# Designing a nanobody against a Sporosarcina helix-turn-helix transcriptional regulator

The target is a helix-turn-helix transcriptional regulator from Sporosarcina, possibly a single domain of it.

Target sequence: MISENGVPFYLIQTLHSLRLKYGMNSIDLAERIGVSLTTYEEWEKDSSAISFNHMLKLEEVFQMPSKYIYFGKDITLSNPERTNRK

Starting nanobody, numbered sequentially along the chain: EVQLVESGGGLVQPGGSLRLSCAASDYTISDDDIGWYRQAPGKGREFVAAITRGGSTEYADSVKGRFTISRDNSKNTVYLQMNSLRAEDTAVYYCAARRLGYYGKVYWGQGTQVTVSS

Every structure and binding outcome here comes from computer prediction, and none has been measured.

## Step 1: I34L and G35R

What happens when the binder's CDR1 takes the mutations I34L and G35R?

Prediction: Binding is weaker, and the starting sequence remains the parent. Ile34 and Gly35 only graze target Phe52, yet the variant finds no reliable binding position. A long, charged arginine may not fit where glycine sat, though the two mutations cannot be separated here.

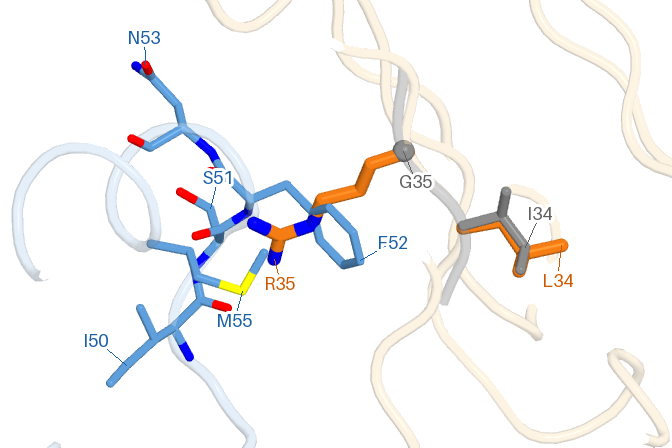
G35R and I34L, laid onto the parent's pose near target Ser51, Phe52 and Asn53, with old side chains gray, new ones orange and target residues blue. Each close-up shows one of several predicted models, with close polar atoms joined by dashes; the text goes by what most predictions agree on, which may be fewer bonds.

## Step 2: D33S and Y102R

How does the binder fare with D33S in CDR1 and Y102R in CDR3?

Prediction: The modelled interface is about as good as before, so the parent sequence stays. Ser33 rests against target Phe52 as Asp33 did, suggesting that this contact needs no charge. Tyr102 only brushed target Tyr70, and Arg102 finds no lasting partner.

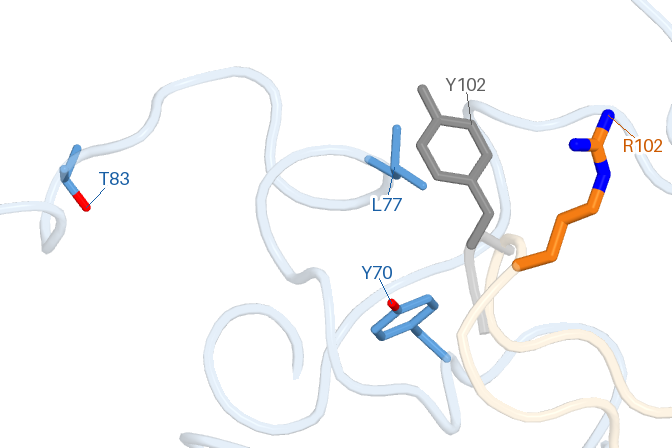
Y102R, with target Tyr70, Leu77 and Thr83.

## Step 3: R98Y and Y102W

What follows from two aromatic replacements in CDR3, R98Y and Y102W?

Prediction: The modelled interface deteriorates, and both mutations are dropped. In the parent sequence, Arg98 hydrogen-bonds to the backbone of target Ser48 and Ile50 while lying against Phe52 and Phe71. The variant has no dependable pose. Losing those bonds is a plausible cause, although Trp102 may contribute.

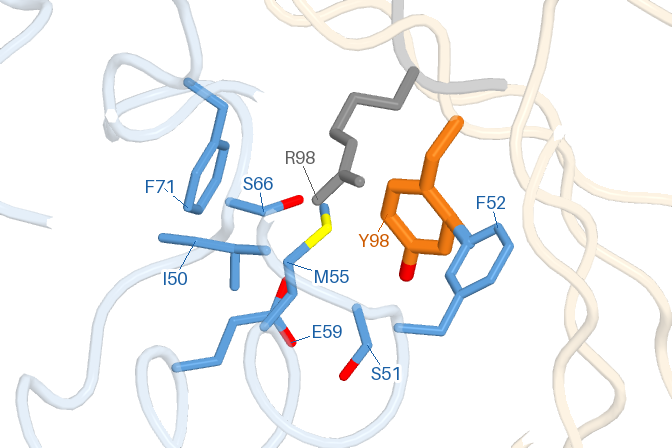
R98Y, with target Ile50, Phe52, Met55 and Phe71.

## Step 4: R98G

What if R98G alone removes that CDR3 side chain?

Prediction: Binding weakens, and Arg98 is retained. Glycine can supply neither arginine's hydrogen bonds nor its contact with the target's phenylalanines, and the model cannot place the variant with confidence. This single mutation points to Arg98 as an anchor.

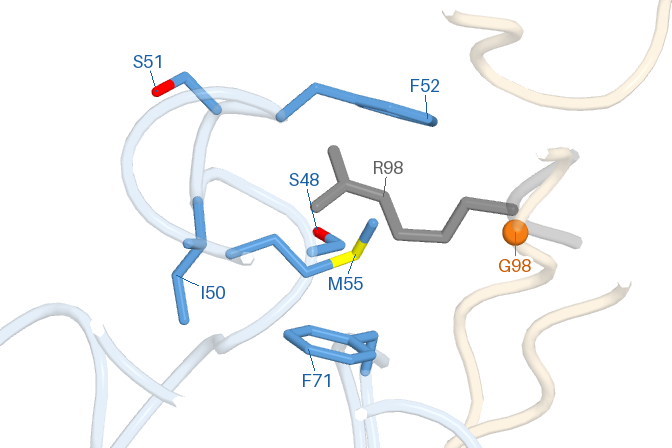
R98G, laid onto the parent's pose beside target Ser48, Ile50, Phe52 and Phe71.

## Step 5: R99S, Y103S and K105L

How does CDR3 respond to R99S, Y103S and K105L together?

Prediction: Binding is stronger, and this variant becomes the parent sequence. Lys105 had a salt bridge to target Glu4, whereas Leu105 nestles against Asn5 and Ile12. Ser103 gives up tyrosine's contacts with target Phe9 and Pro80, and Ser99 loses a faint touch on Phe71. Binder Val2 also gains a backbone hydrogen bond with Glu4. A greasy contact may be worth more here than a salt bridge, but no mutation can be credited individually.

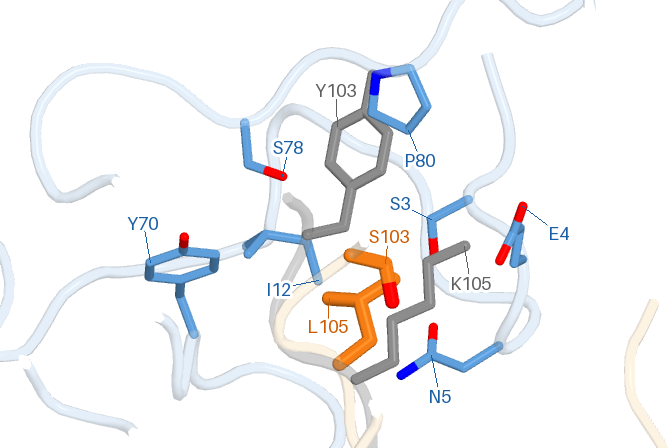
Y103S and K105L, with target Glu4, Asn5, Ile12, Tyr70 and Pro80.

## Step 6: S103Y

What does returning tyrosine to CDR3 with S103Y do?

Prediction: Binding is essentially unchanged, and Ser103 stays. Serine only skims target Glu4 and Tyr70, while tyrosine recovers Phe9 and Pro80 to no net benefit. The previous gain therefore probably comes from R99S, K105L or both.

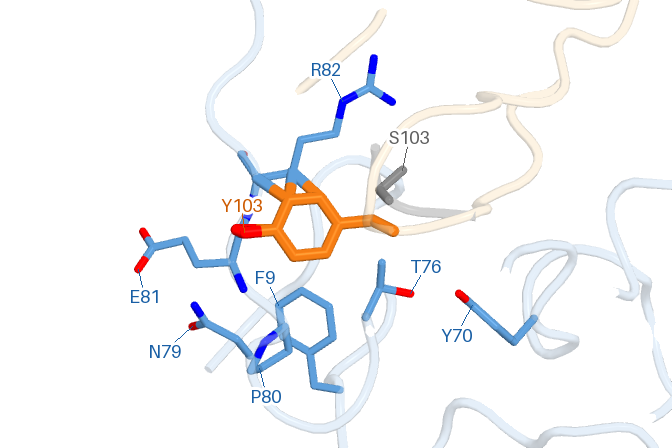
S103Y, with target Phe9, Tyr70 and Pro80.

## Step 7: S103F and V106D

Where do the CDR3 mutations S103F and V106D lead?

Prediction: The modelled interface holds about level, and neither mutation is kept. Phe103 settles against target Ser3, Ile12 and Tyr70. Val106 lay against Met55 and Phe71, with a backbone hydrogen bond to Asn5, but Asp106 meets Lys67 instead. The binder shifts, gaining some contacts and losing others, including the salt bridge from its Arg45 to target Glu59. These exchanges may roughly cancel.

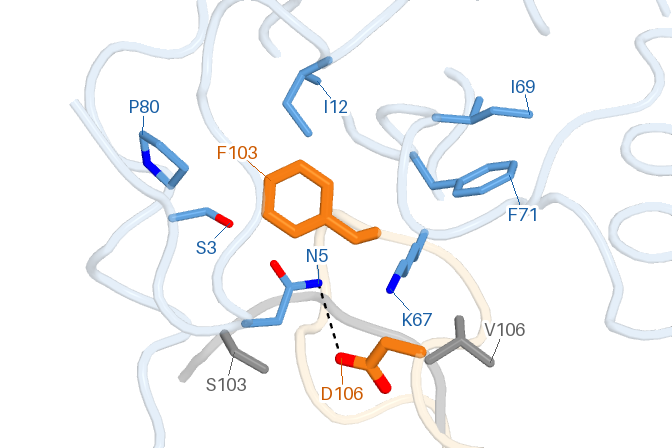
S103F and V106D, with the old binder laid onto the new pose near target Ser3, Ile12, Lys67 and Phe71.

## Step 8: I34T and Y102H

What is the effect of I34T in CDR1 with Y102H in CDR3?

Prediction: There is little change in binding, and the parent sequence stands. Thr34 grazes target Phe52 just as isoleucine did, and neither residue at binder position 102 holds a persistent contact. The backbone bond between binder Val2 and target Glu4 disappears at no evident cost.

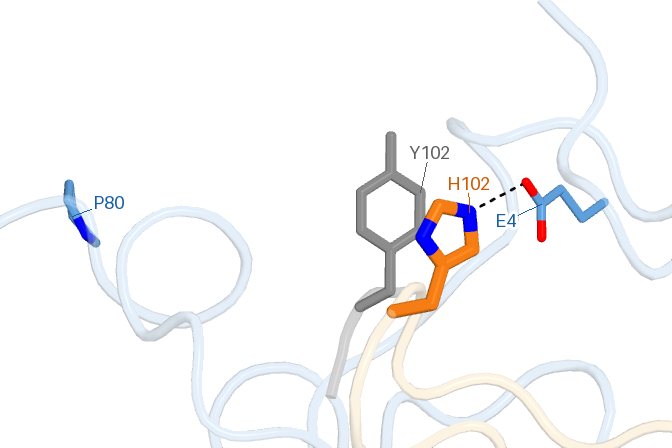
Y102H, with target Glu4 and Pro80.

## Step 9: D33Y, Y102V and V106E

What comes of D33Y in CDR1 alongside Y102V and V106E in CDR3?

Prediction: Binding is much weaker, so all three are discarded. No reliable pose emerges. Tyr33 may crowd target Phe52, which Asp33 contacted, and Glu106 brings charge to where valine met Met55 and Phe71. However, aspartate at 106 was tolerated in step 7, so charge alone is an incomplete explanation. Tyr102 had no stable contact to lose, and the cause remains unresolved.

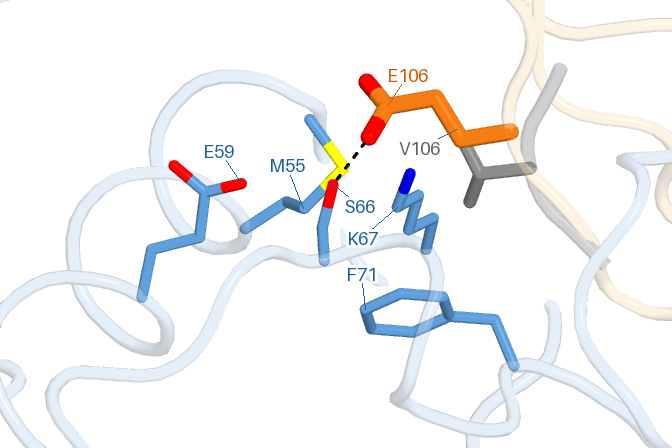
V106E, with target Met55, Lys67 and Phe71.

## Step 10: G35Y

What does the single CDR1 mutation G35Y bring?

Prediction: The modelled interface deteriorates, and Gly35 stays. Glycine sits at the edge of target Phe52, but tyrosine leaves the binder without a convincing pose. Together with step 1, this suggests that the position serves by leaving room for the target's ring.

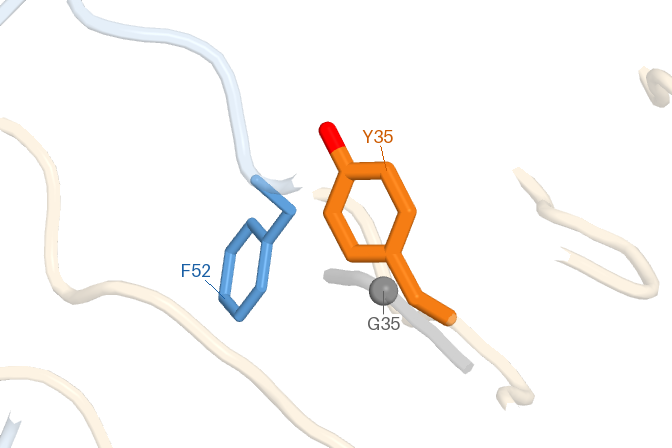
G35Y, with target Phe52.

## Step 11: R98W and V106A

How do R98W and V106A in CDR3 compare with the parent sequence?

Prediction: They give weaker binding and are set aside. Trp98 preserves arginine's contacts with target Phe52, Met55 and Phe71, but not the hydrogen bonds to Ser48 and Ile50. Ala106 keeps its backbone bond to Asn5 while exchanging Met55 and Phe71 for Ser66. Either loss could matter, and covering the hydrophobic patch from position 98 appears insufficient to offset them.

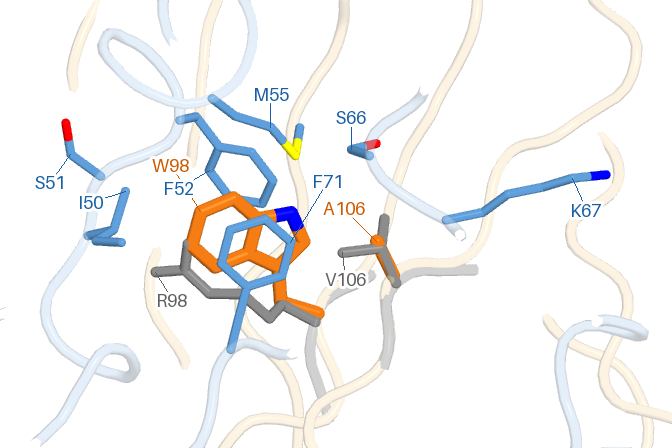
R98W and V106A, with target Ile50, Phe52, Met55, Ser66 and Phe71.

## Step 12: G35I and R98F

What results from pairing G35I in CDR1 with R98F in CDR3?

Prediction: The modelled interface deteriorates sharply, leaving the parent sequence in place. The variant cannot be positioned reliably. Isoleucine probably fills the space beside target Phe52, and phenylalanine cannot make arginine's hydrogen bonds. Both ideas fit the earlier single mutations, though their shares are unknown.

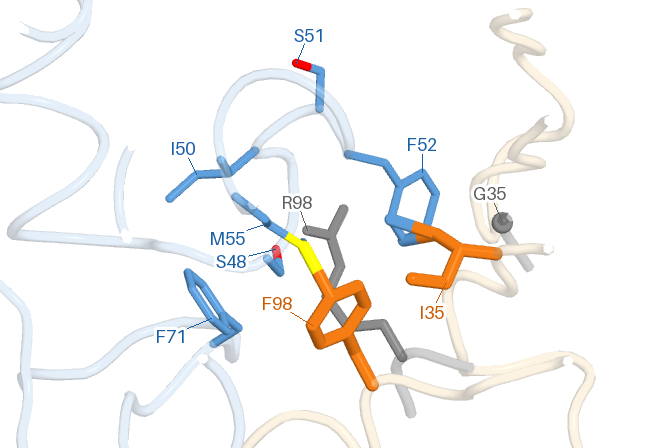
R98F and G35I, with target Ser48, Ile50, Phe52 and Phe71.

## Step 13: Y27W and L100R

What happens with Y27W in CDR1 and L100R in CDR3?

Prediction: Binding is much stronger, and both mutations enter the parent sequence. Tyr27 had no regular partner, while Trp27 lies against target Arg85, a pairing that suits a broad aromatic ring. Arg100 loses leucine's contact with Ser48 and makes no stable one of its own. Nearby, the backbones of binder Gly101 and Tyr102 gain hydrogen bonds to target Lys73 and Tyr70. The benefit could come from the tryptophan, a resettled CDR3 or both.

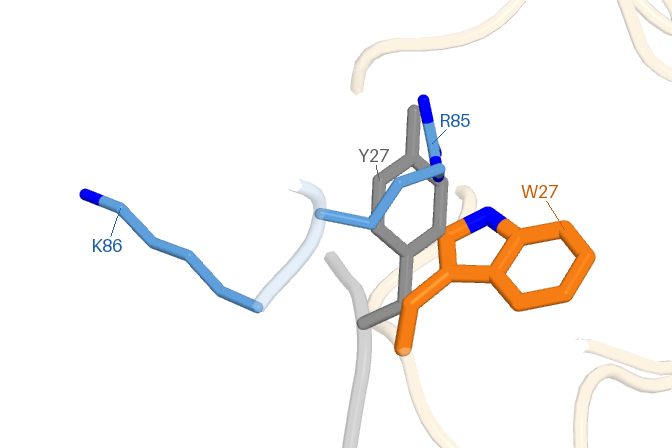
Y27W, with target Arg85 and Lys86.

## Step 14: Y107I

What does Y107I do at the end of CDR3?

Prediction: The modelled interface improves, and Ile107 is carried forward. Isoleucine still lies against target Glu4 and Asn5, though it gives up tyrosine's hydrogen bond to Glu4. Binder Ser103 now bonds to that glutamate, while binder Tyr37 reaches Met55 and Arg100 reaches Ala49. The smaller side chain may let its surroundings fit more closely.

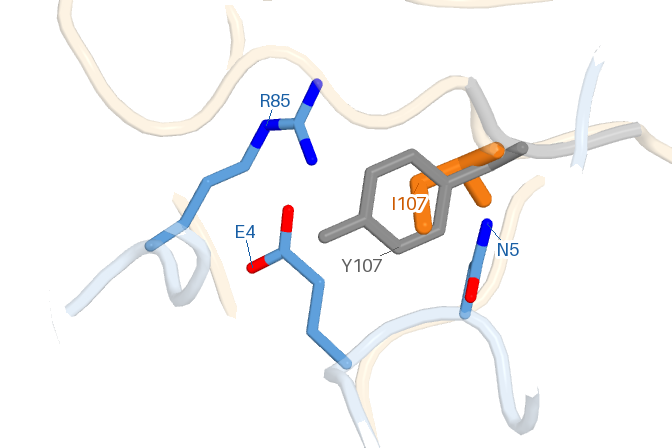
Y107I, with target Glu4, Asn5 and Arg85.

## Step 15: L105S and I107Y

How does the binder respond to L105S and I107Y in CDR3?

Prediction: Binding is far weaker, and the parent sequence is kept. Leu105 lay against target Asn5, Ile12 and Thr83, with a backbone hydrogen bond to Arg85. Ser105 offers only a hydrogen bond to Glu4. Tyr107 still meets Glu4 and Asn5, but the contacts with Met55 and Ala49 gained in step 14 vanish. The drop exceeds that step's gain, suggesting that losing leucine also hurts.

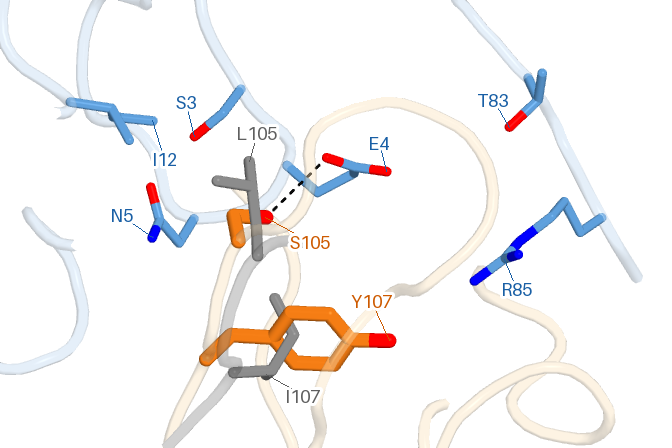
L105S and I107Y, with target Glu4, Asn5, Ile12, Thr83 and Arg85.

## Step 16: I34T and L105F

What about I34T in CDR1 combined with L105F in CDR3?

Prediction: A large deterioration of the modelled interface rules out the pair. Thr34, tolerated in step 8, again just brushes target Phe52, making Phe105 the likelier cause. Its ring keeps Ile12 and reaches Ser3 and Phe9, but loses Asn5, Thr83 and Arg85. Target Arg85 also loses its contact with binder Trp27 and its salt bridge with binder Asp32. Shape seems to matter here as well as hydrophobicity.

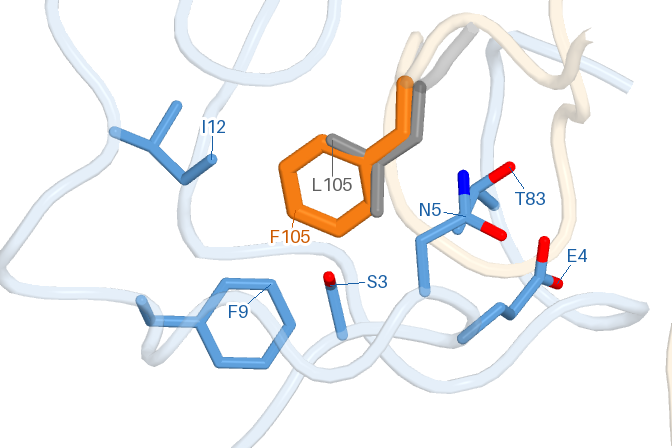
L105F, with target Ser3, Asn5, Phe9, Ile12 and Thr83.

## Step 17: G101D

What does adding a charge to CDR3 with G101D do?

Prediction: Binding stays about the same, and Gly101 remains. Glycine lightly touches target Ser48, Gly72 and Lys73, while aspartate has no consistent partner. It probably faces solvent, where a charge costs little.

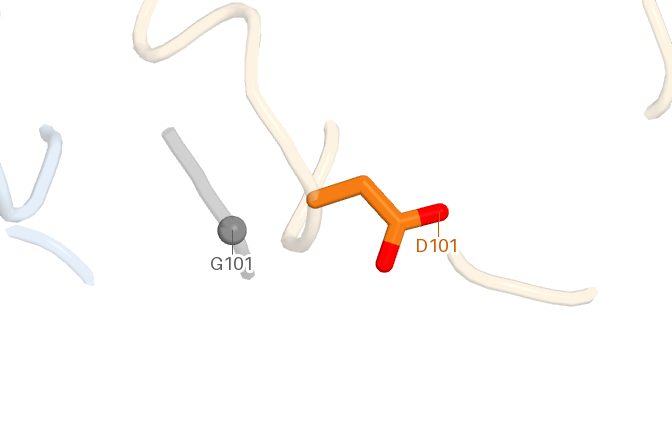
G101D, with no target residue close enough to be drawn.

## What this target wants from a binder

The best design comes from step 14 and carries Y27W, R99S, L100R, Y103S, K105L and Y107I. Its interface is modelled confidently, and its predicted binding is much stronger than the starting nanobody's.

Final sequence: EVQLVESGGGLVQPGGSLRLSCAASDWTISDDDIGWYRQAPGKGREFVAAITRGGSTEYADSVKGRFTISRDNSKNTVYLQMNSLRAEDTAVYYCAARSRGYSGLVIWGQGTQVTVSS

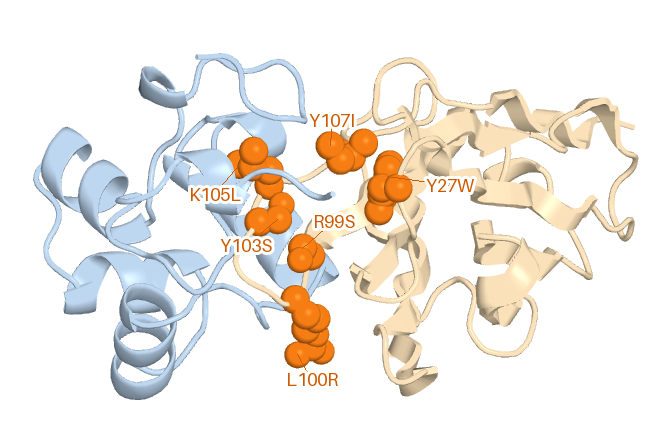
The final complex, with the target pale blue, the binder pale orange and side chains that differ from the start as orange spheres.

The predictions favor enclosing target Phe52 with binder Asp33, Tyr37, Phe47, Ala50 and Arg98, while Gly35 leaves it room. Arginine suits position 98 because it both covers the Phe52, Met55 and Phe71 patch and hydrogen-bonds to the target's backbone. Binder Val106 shares that patch, and Gly104 bonds to the backbone of Phe71.

Near the target's two ends, the predictions favor medium-sized aliphatic side chains: Leu105 against Asn5, Ile12 and Thr83, and Ile107 against Glu4 and Asn5. Target Arg85 pairs with aromatic Trp27 and acidic Asp32, while the small Ser103 supplies hydrogen bonds. Binder positions 101 to 103 tolerate some variety in the parents tested.

The predictions argue against adding bulk at binder position 35, replacing Arg98, or exchanging Leu105 for a small polar or large aromatic residue, although that last warning rests on paired mutations.